# Side-chain swaps in a minibinder against ribosome-binding factor A

The target is ribosome-binding factor A from the Parcubacteria group.

Target sequence: MNDSRRQNKVAEAIAHQAGEFLVRYVRGGGALITVTHADIAPDLKQVTIFVSVLPKTLEEKTLKALKRLRTDFHDYLKAKTVLRNVPTVDFAIDLGEHNRQRIDELTRKDITRGDSYTRKP

Starting binder sequence: SREEVEETSESLMKEIKAIKDPKERRRQLRESKREMKRQIRMRGDRVKRYKNDSPEFKEYKKMVLKMVKEMLKAVDEIFAEAKKELEEAEAQ

Predicted structure:
Amino acid sequence: MNDSRRQNKVAEAIAHQAGEFLVRYVRGGGALITVTHADIAPDLKQVTIFVSVLPKTLEEKTLKALKRLRTDFHDYLKAKTVLRNVPTVDFAIDLGEHNRQRIDELTRKDITRGDSYTRKP
Amino acid sequence: SREEVEETSESLMKEIKAIKDPKERRRQLRESKREMKRQIRMRGDRVKRYKNDSPEFKEYKKMVLKMVKEMLKAVDEIFAEAKKELEEAEAQ
């Protein structure tokens, strides 16, 4: 119970600092980059920062750029937090945003492709 | 910032203008606008959720919420102009 609350508070603080880091030090290069959340391991030694990227075609390039900044963000965290042991940082694309976009596409496809509402044999 | 919106919108418009079907272009324009606004709103939602009483955070939160408001307005303006341009090109 209390450990889960502590993990959530730490993850929220790190996600906040990631958002601030991106605003201050990362130029998107034609992409909009947004921190969606952070997941911290139960032992608090590893954290993954999840981001959403627009346009989608720039996700891979953007993720590579962010991964090159892992050490810089780790140092930023050391300067900005009181954490005794700052977790190892990684970045990832938020697949939850992909799933939401995919649901929207399927709903649009159903409306657009509604030429048959009965299953074809 | 407005500059982020402008740069990202240029990237999106390049992709949208490459679509040959006008109906699909219009659909992608609407979808791109919606997705862009959703991302910008997430920044605002994050600072609203984050619990911190420090004066430094309160100032940062105020800055972000103002930036979100300005960015959302810029999206509306830029995409309205893009829609007009595409409609005019289709009419010719």

All structures here are computed, and each outcome is a prediction from a modeled interface, not a measurement.

## Arg43 to Gln

The first mutant swaps Arg43 to Gln in binder helix 2. It is predicted to bind far more weakly than the starting design, which remains the baseline. Arg43 hydrogen bonds to the backbone of target Ile33, and the shorter glutamine may be unable to reach that strand. The mutant cannot be placed reliably on the target, so its contacts are unknown.

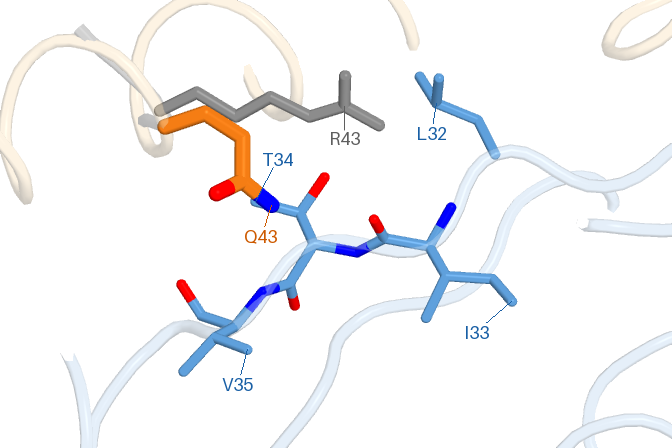
Arg43 to Gln, overlaid on the baseline pose near target Leu32 to Val35, with the old side chain gray, the new one orange and target residues blue. These views use one predicted model apiece and draw its polar contacts as dashes; the description keeps to bonds found in a majority of the models.

## Glu31 to Gln and Arg34 to Tyr

Swapping Glu31 to Gln and Arg34 to Tyr in helix 2 leaves predicted binding about the same. Neither original side chain has a lasting target contact. Gln31 now hydrogen bonds to target Arg108, and Tyr34 grazes target Asp104 and Arg108, while binder Arg46 loses its bond to the backbone of target Val35. The exchange brings no clear benefit, and neither swap is kept.

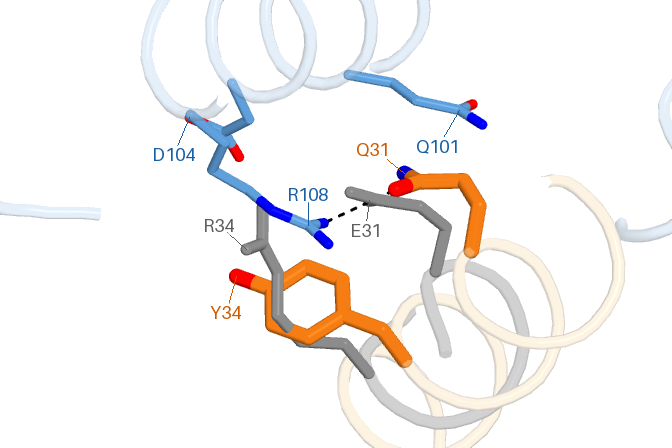
Glu31 to Gln and Arg34 to Tyr, with target Gln101, Asp104 and Arg108.

## Glu15 to Ile and Arg49 to Ile

With Glu15 to Ile in helix 1 and Arg49 to Ile in helix 2, the design ranks far lower. Glu15 rests against target Pro55 and Thr57 and hydrogen bonds to the latter. Isoleucine has no polar group for that bond and only brushes Thr57, and the binder shifts. Position 49 has no lasting contact in either form, so Glu15 is the likelier loss, though the pairing leaves this uncertain.

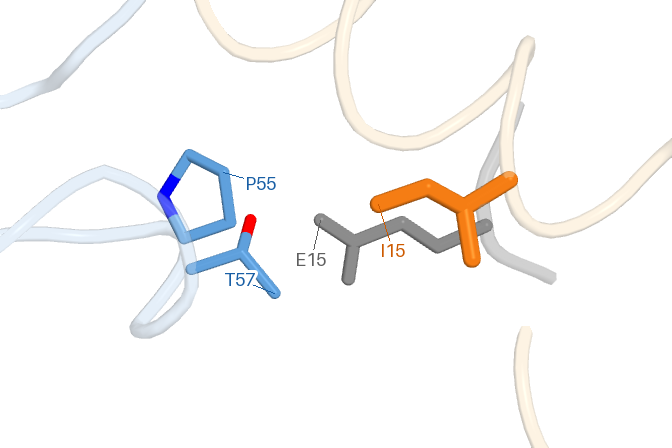
Glu15 to Ile beside target Pro55 and Thr57.

## Arg43 to Trp and Tyr60 to His

A much weaker binder is expected from Arg43 to Trp together with Tyr60 to His in helix 3. Trp43 lies against target Val23 but gives up the backbone bond to target Ile33. His60 touches and hydrogen bonds to target Glu20, yet lacks tyrosine's contact with target His16. The binder also moves, and either swap could be responsible.

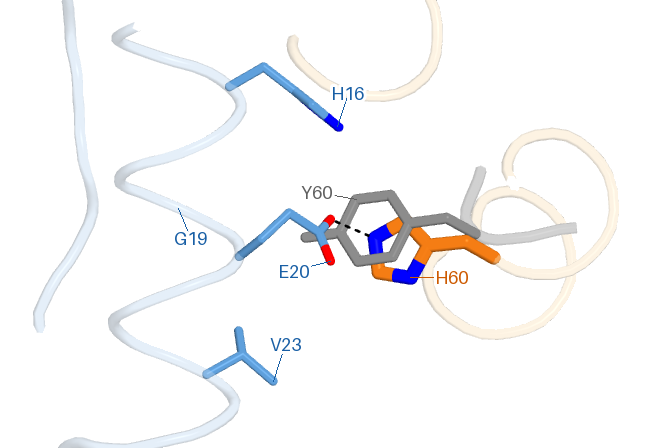
Tyr60 to His among target His16, Gly19, Glu20 and Val23.

## Glu7 to Lys and Met36 to Gln

Combining Glu7 to Lys in helix 1 with Met36 to Gln in helix 2 gives a far poorer predicted binder. In the baseline, Glu7 only skims target Gly30, whereas Met36 makes a hydrophobic contact with target Leu54. A polar amide may suit that leucine poorly, but the mutant has no dependable modeled placement, and the charge reversal could also contribute.

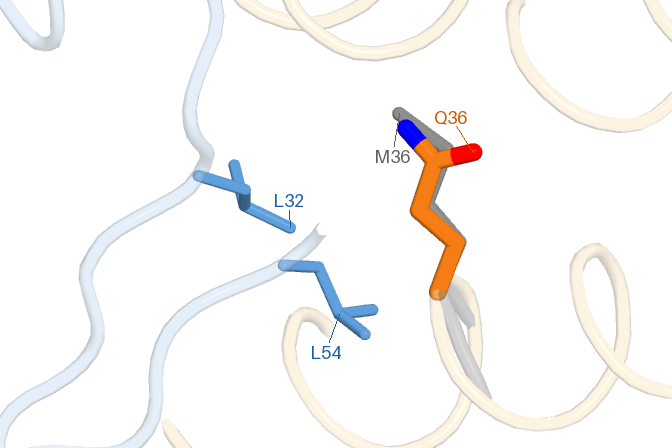
Met36 to Gln, overlaid on the baseline pose near target Leu32 and Leu54.

## Arg34 to Phe and Arg38 to Leu

The helix 2 swaps Arg34 to Phe and Arg38 to Leu rank far below the baseline. Arg38 sits near target Arg100, a potentially repulsive pairing. Leu38 instead meets target Ile103, and Phe34 lightly touches target Ile103 and Thr107. These contacts look harmless and do not explain the result, although the binder shifts as it loses two positive charges.

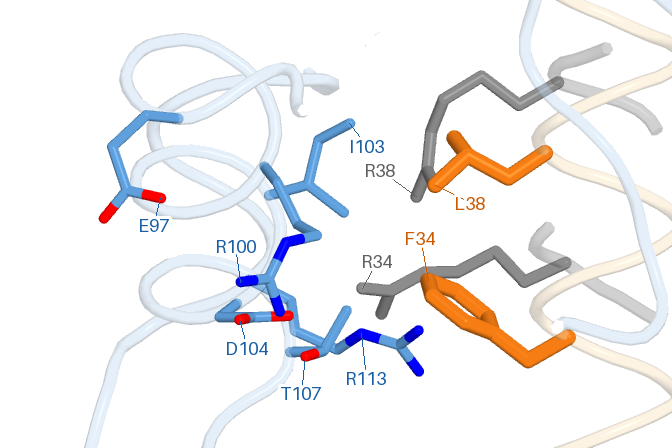
Arg34 to Phe and Arg38 to Leu, with target residues including Glu97, Arg100, Ile103 and Thr107.

## Tyr50 to Phe

The Tyr50 to Phe mutant, altered in a binder loop, is predicted to bind more weakly. Tyrosine lies across target Glu12, Ala13 and His16, while phenylalanine keeps only His16. The two differ by a hydroxyl, which apparently extends or positions the ring along this target helix. Tyr50 stays.

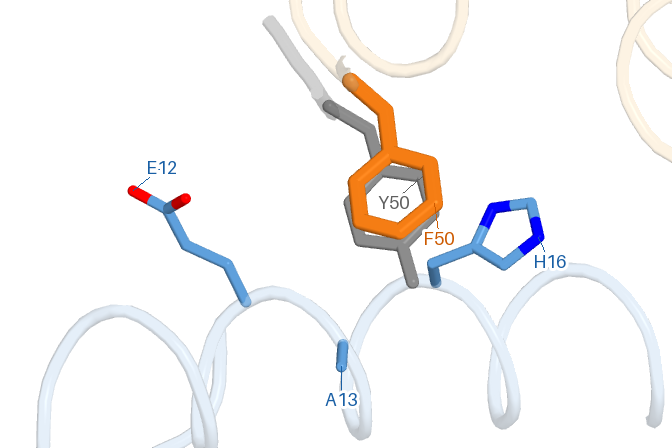
Tyr50 to Phe against target Glu12, Ala13 and His16.

## Arg34 to Tyr

On its own, Arg34 to Tyr ranks about level with the baseline. The ring settles against target Arg108, where arginine has no persistent contact. Meanwhile binder Glu31 approaches the like-charged target Glu105, and binder Arg46 loses its bond to target Val35. An added contact at this edge yields no net gain, and the swap is dropped.

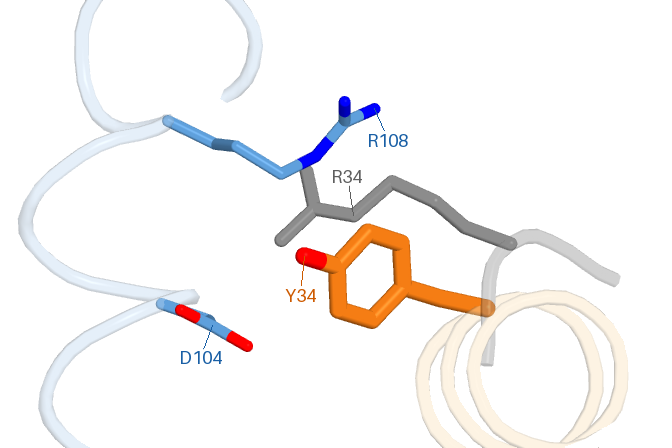
Arg34 to Tyr near target Asp104 and Arg108.

## Thr8 to Ile

Changing Thr8 to Ile in helix 1 is expected to give a much weaker binder. Threonine nestles among target Ala31, Leu32 and Leu54 and hydrogen bonds to the Leu32 backbone. Isoleucine loses that bond and the Leu54 contact. Nearby, binder Glu4 parts from target Leu32 and binder Ser11 from target Pro55, suggesting that the larger side chain disturbs how the helix sits. A new salt bridge from binder Glu7 to target Arg27 does not compensate.

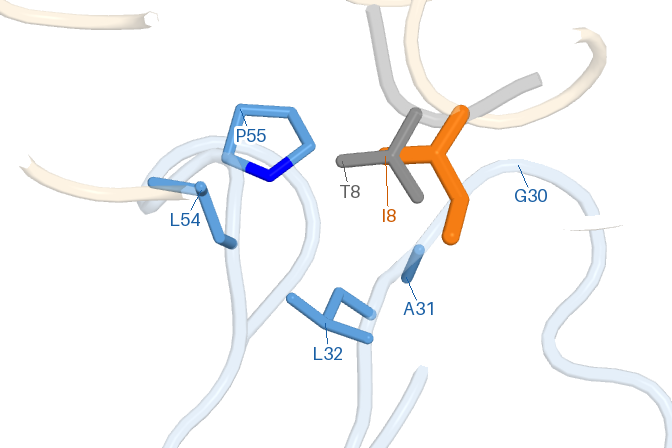
Thr8 to Ile among target Gly30, Ala31, Leu32, Leu54 and Pro55.

## Glu24 to Gly

Predicted binding is essentially unchanged by Glu24 to Gly in helix 2. Neither residue holds a contact with the target, which probably explains the tolerance, even though glycine generally destabilizes helices. The baseline keeps Glu24.

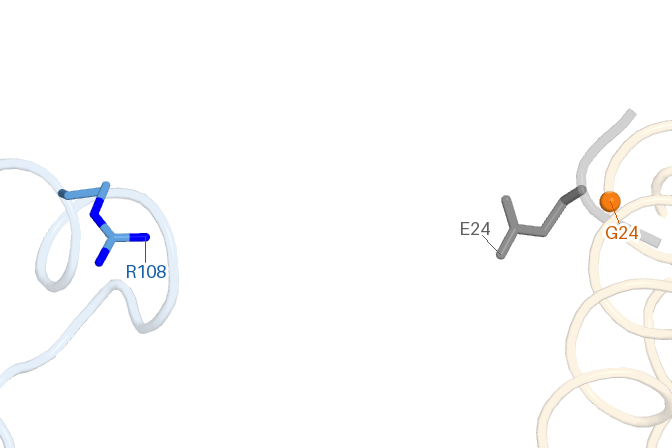
Glu24 to Gly, shown with target Arg108.

## Ser11 to Asn

With Ser11 to Asn in helix 1, the mutant is predicted to bind more tightly and becomes the baseline. Both residues hydrogen bond to the backbone of target Gly30 and touch target Pro55, so local contacts do not explain the gain. Elsewhere, binder Tyr60 gains a bond to the backbone of target Glu20, binder Arg38 is no longer close to target Arg100, and binder Arg46 releases target Val35. The longer amide may let the interface settle a little differently.

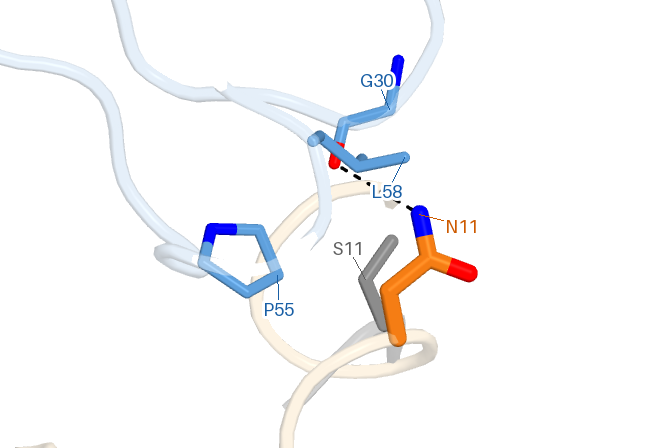
Ser11 to Asn beside target Gly30, Pro55 and Leu58.

## Arg46 to His

Arg46 to His in helix 2 ranks about the same as the new baseline. Arginine hydrogen bonds to the backbone of target Thr36, whereas histidine leans on Thr36 and bonds to the backbone of target Val35. One hold on the strand seems to substitute for another. Arg46 is retained.

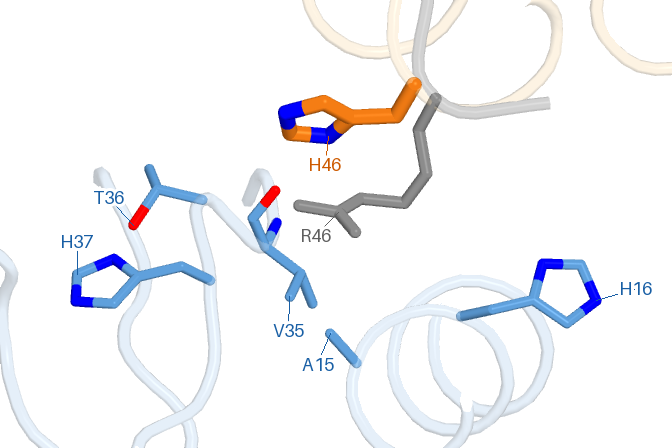
Arg46 to His with target Ala15, His16, Val35, Thr36 and His37.

## Gln39 to Tyr

Swapping Gln39 to Tyr in helix 2 produces a far poorer predicted binder. Glutamine hydrogen bonds to target Thr34 and touches target Ser52. Tyrosine spreads over target Leu32, Ser52, Val53 and Leu54, and bonds to Thr34 through its own backbone. The broader contact does not account for the drop, but the rigid ring may be too bulky for this spot.

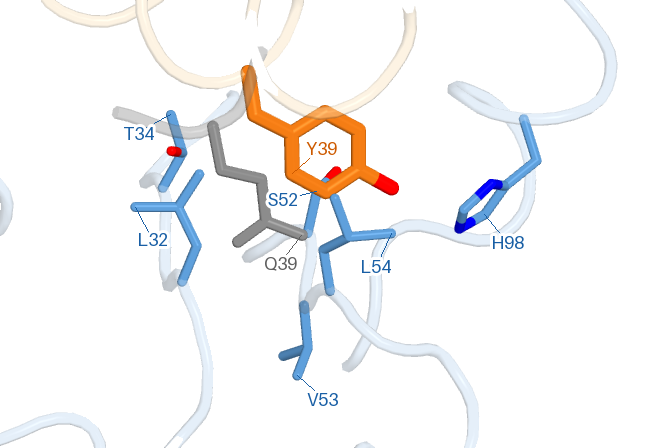
Gln39 to Tyr with target residues including Leu32, Thr34, Ser52, Val53 and Leu54.

## Tyr60 to Leu

The Tyr60 to Leu mutant is predicted to bind much more weakly. Tyrosine spans target His16, Glu20 and Val23 and hydrogen bonds to the Glu20 backbone. Leucine merely rests on Glu20, and binder Met36 also loses target Leu54. This target helix seems to need the reach of tyrosine's ring and hydroxyl, consistent with the loss of His16 contact seen with histidine.

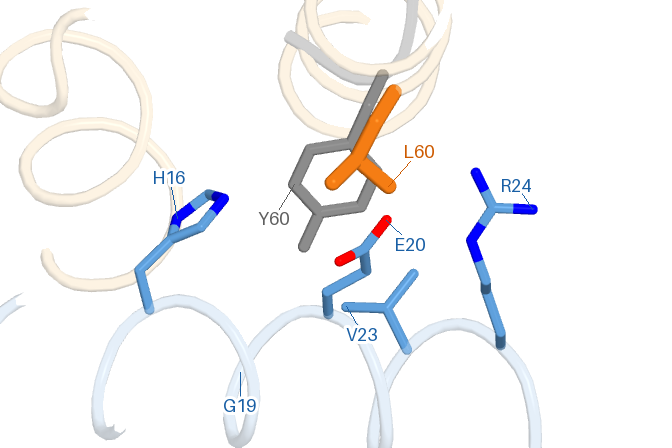
Tyr60 to Leu along target His16, Gly19, Glu20, Val23 and Arg24.

## Gln39 to Leu and Val75 to Ala

Pairing Gln39 to Leu with Val75 to Ala in helix 3 is expected to make a stronger binder, and both swaps join Asn11 in the baseline. Leu39 fits against target Leu32, Thr34 and Ser52, with its backbone bonded to Thr34, although binder Asn11 loses touch with target Pro55. Leucine plausibly supplies hydrophobic contact without tyrosine's bulk. Position 75 has no lasting target contact in either form, but the gain cannot be assigned to one swap alone.

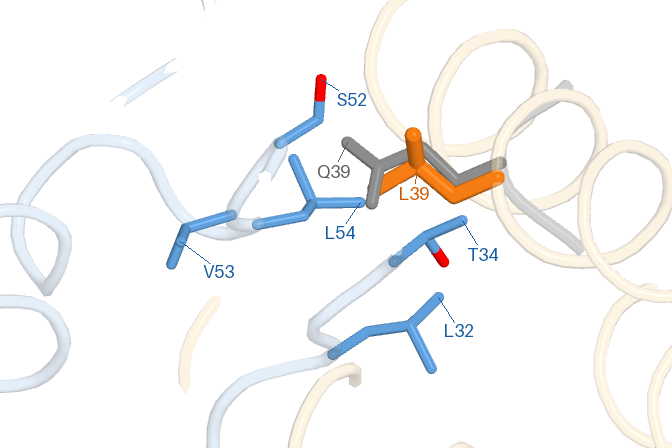
Gln39 to Leu against target Leu32, Thr34, Ser52, Val53 and Leu54.

## Arg34 to Lys

Arg34 to Lys makes no appreciable difference to the ranking. The positive charge is preserved, and neither side chain engages the target consistently, so there seems little to gain or lose. The baseline stands.

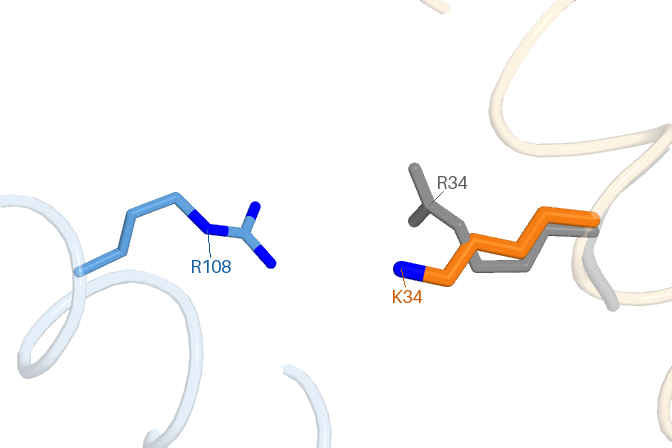
Arg34 to Lys, shown with target Arg108.

## Thr8 to Val

The Thr8 to Val mutant is predicted to bind about as tightly as the baseline, and is not carried forward. Like isoleucine, valine keeps target Ala31 and Leu32 but loses the hydrogen bond and target Leu54. Binder Arg46 also picks up target Ala15. Since valine is close to threonine in size, bulk may explain the isoleucine result better than the missing bond does, although the two mutants come from different baselines.

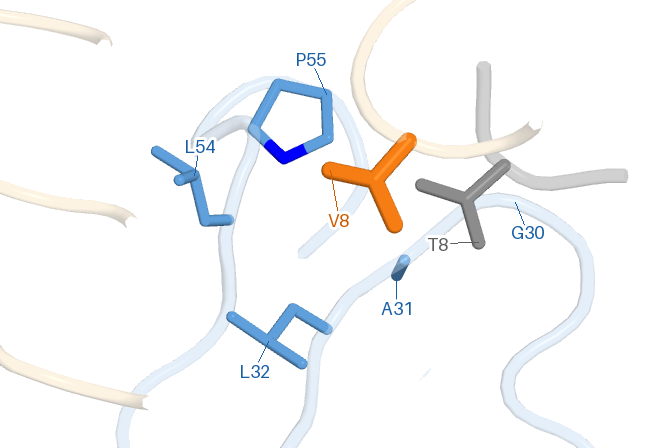
Thr8 to Val among target Gly30, Ala31, Leu32, Leu54 and Pro55.

## Ser11 to Asn, Gln39 to Leu and Val75 to Ala together

The best design carries these three swaps. It ranks far higher than the starting design, and its interface is modeled with confidence.

Final binder sequence: SREEVEETSENLMKEIKAIKDPKERRRQLRESKREMKRLIRMRGDRVKRYKNDSPEFKEYKKMVLKMVKEMLKAADEIFAEAKKELEEAEAQ

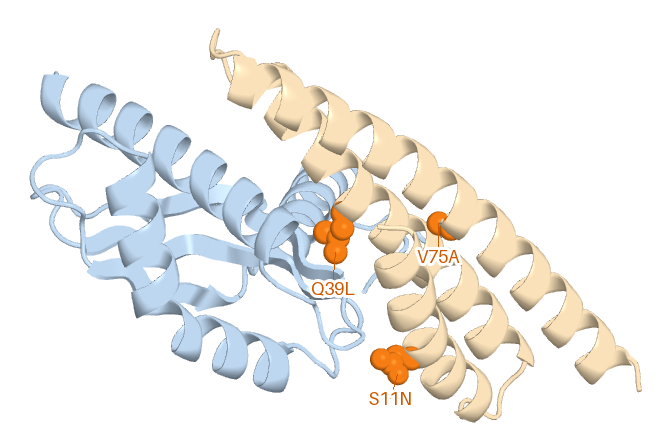
The final complex, with the target pale blue, the binder pale orange and the changed side chains Asn11, Leu39 and Ala75 as orange spheres.

## What this target wants from a binder

The predictions favor a close fit around target Leu32 and Leu54, flanked by hydrogen bonds to the target's backbone. On binder helix 1, that means a small threonine or valine at position 8, Asn11 at target Gly30, and probably Glu15 at target Thr57.

On helix 2, they favor Arg43 reaching the backbone of target Ile33, and arginine or histidine at position 46 along the same strand. Medium-sized hydrophobic Met36 and Leu39 also appear suitable, though that evidence comes from paired swaps. Binder Tyr50 and Tyr60 are the preferred cover for the target helix around His16.

The predictions argue against extra bulk at binder position 8, tyrosine at 39, glutamine at 43, trimming Tyr50 or Tyr60, and making positions 34 and 38 hydrophobic together. New contacts with target Arg108 bring no predicted advantage.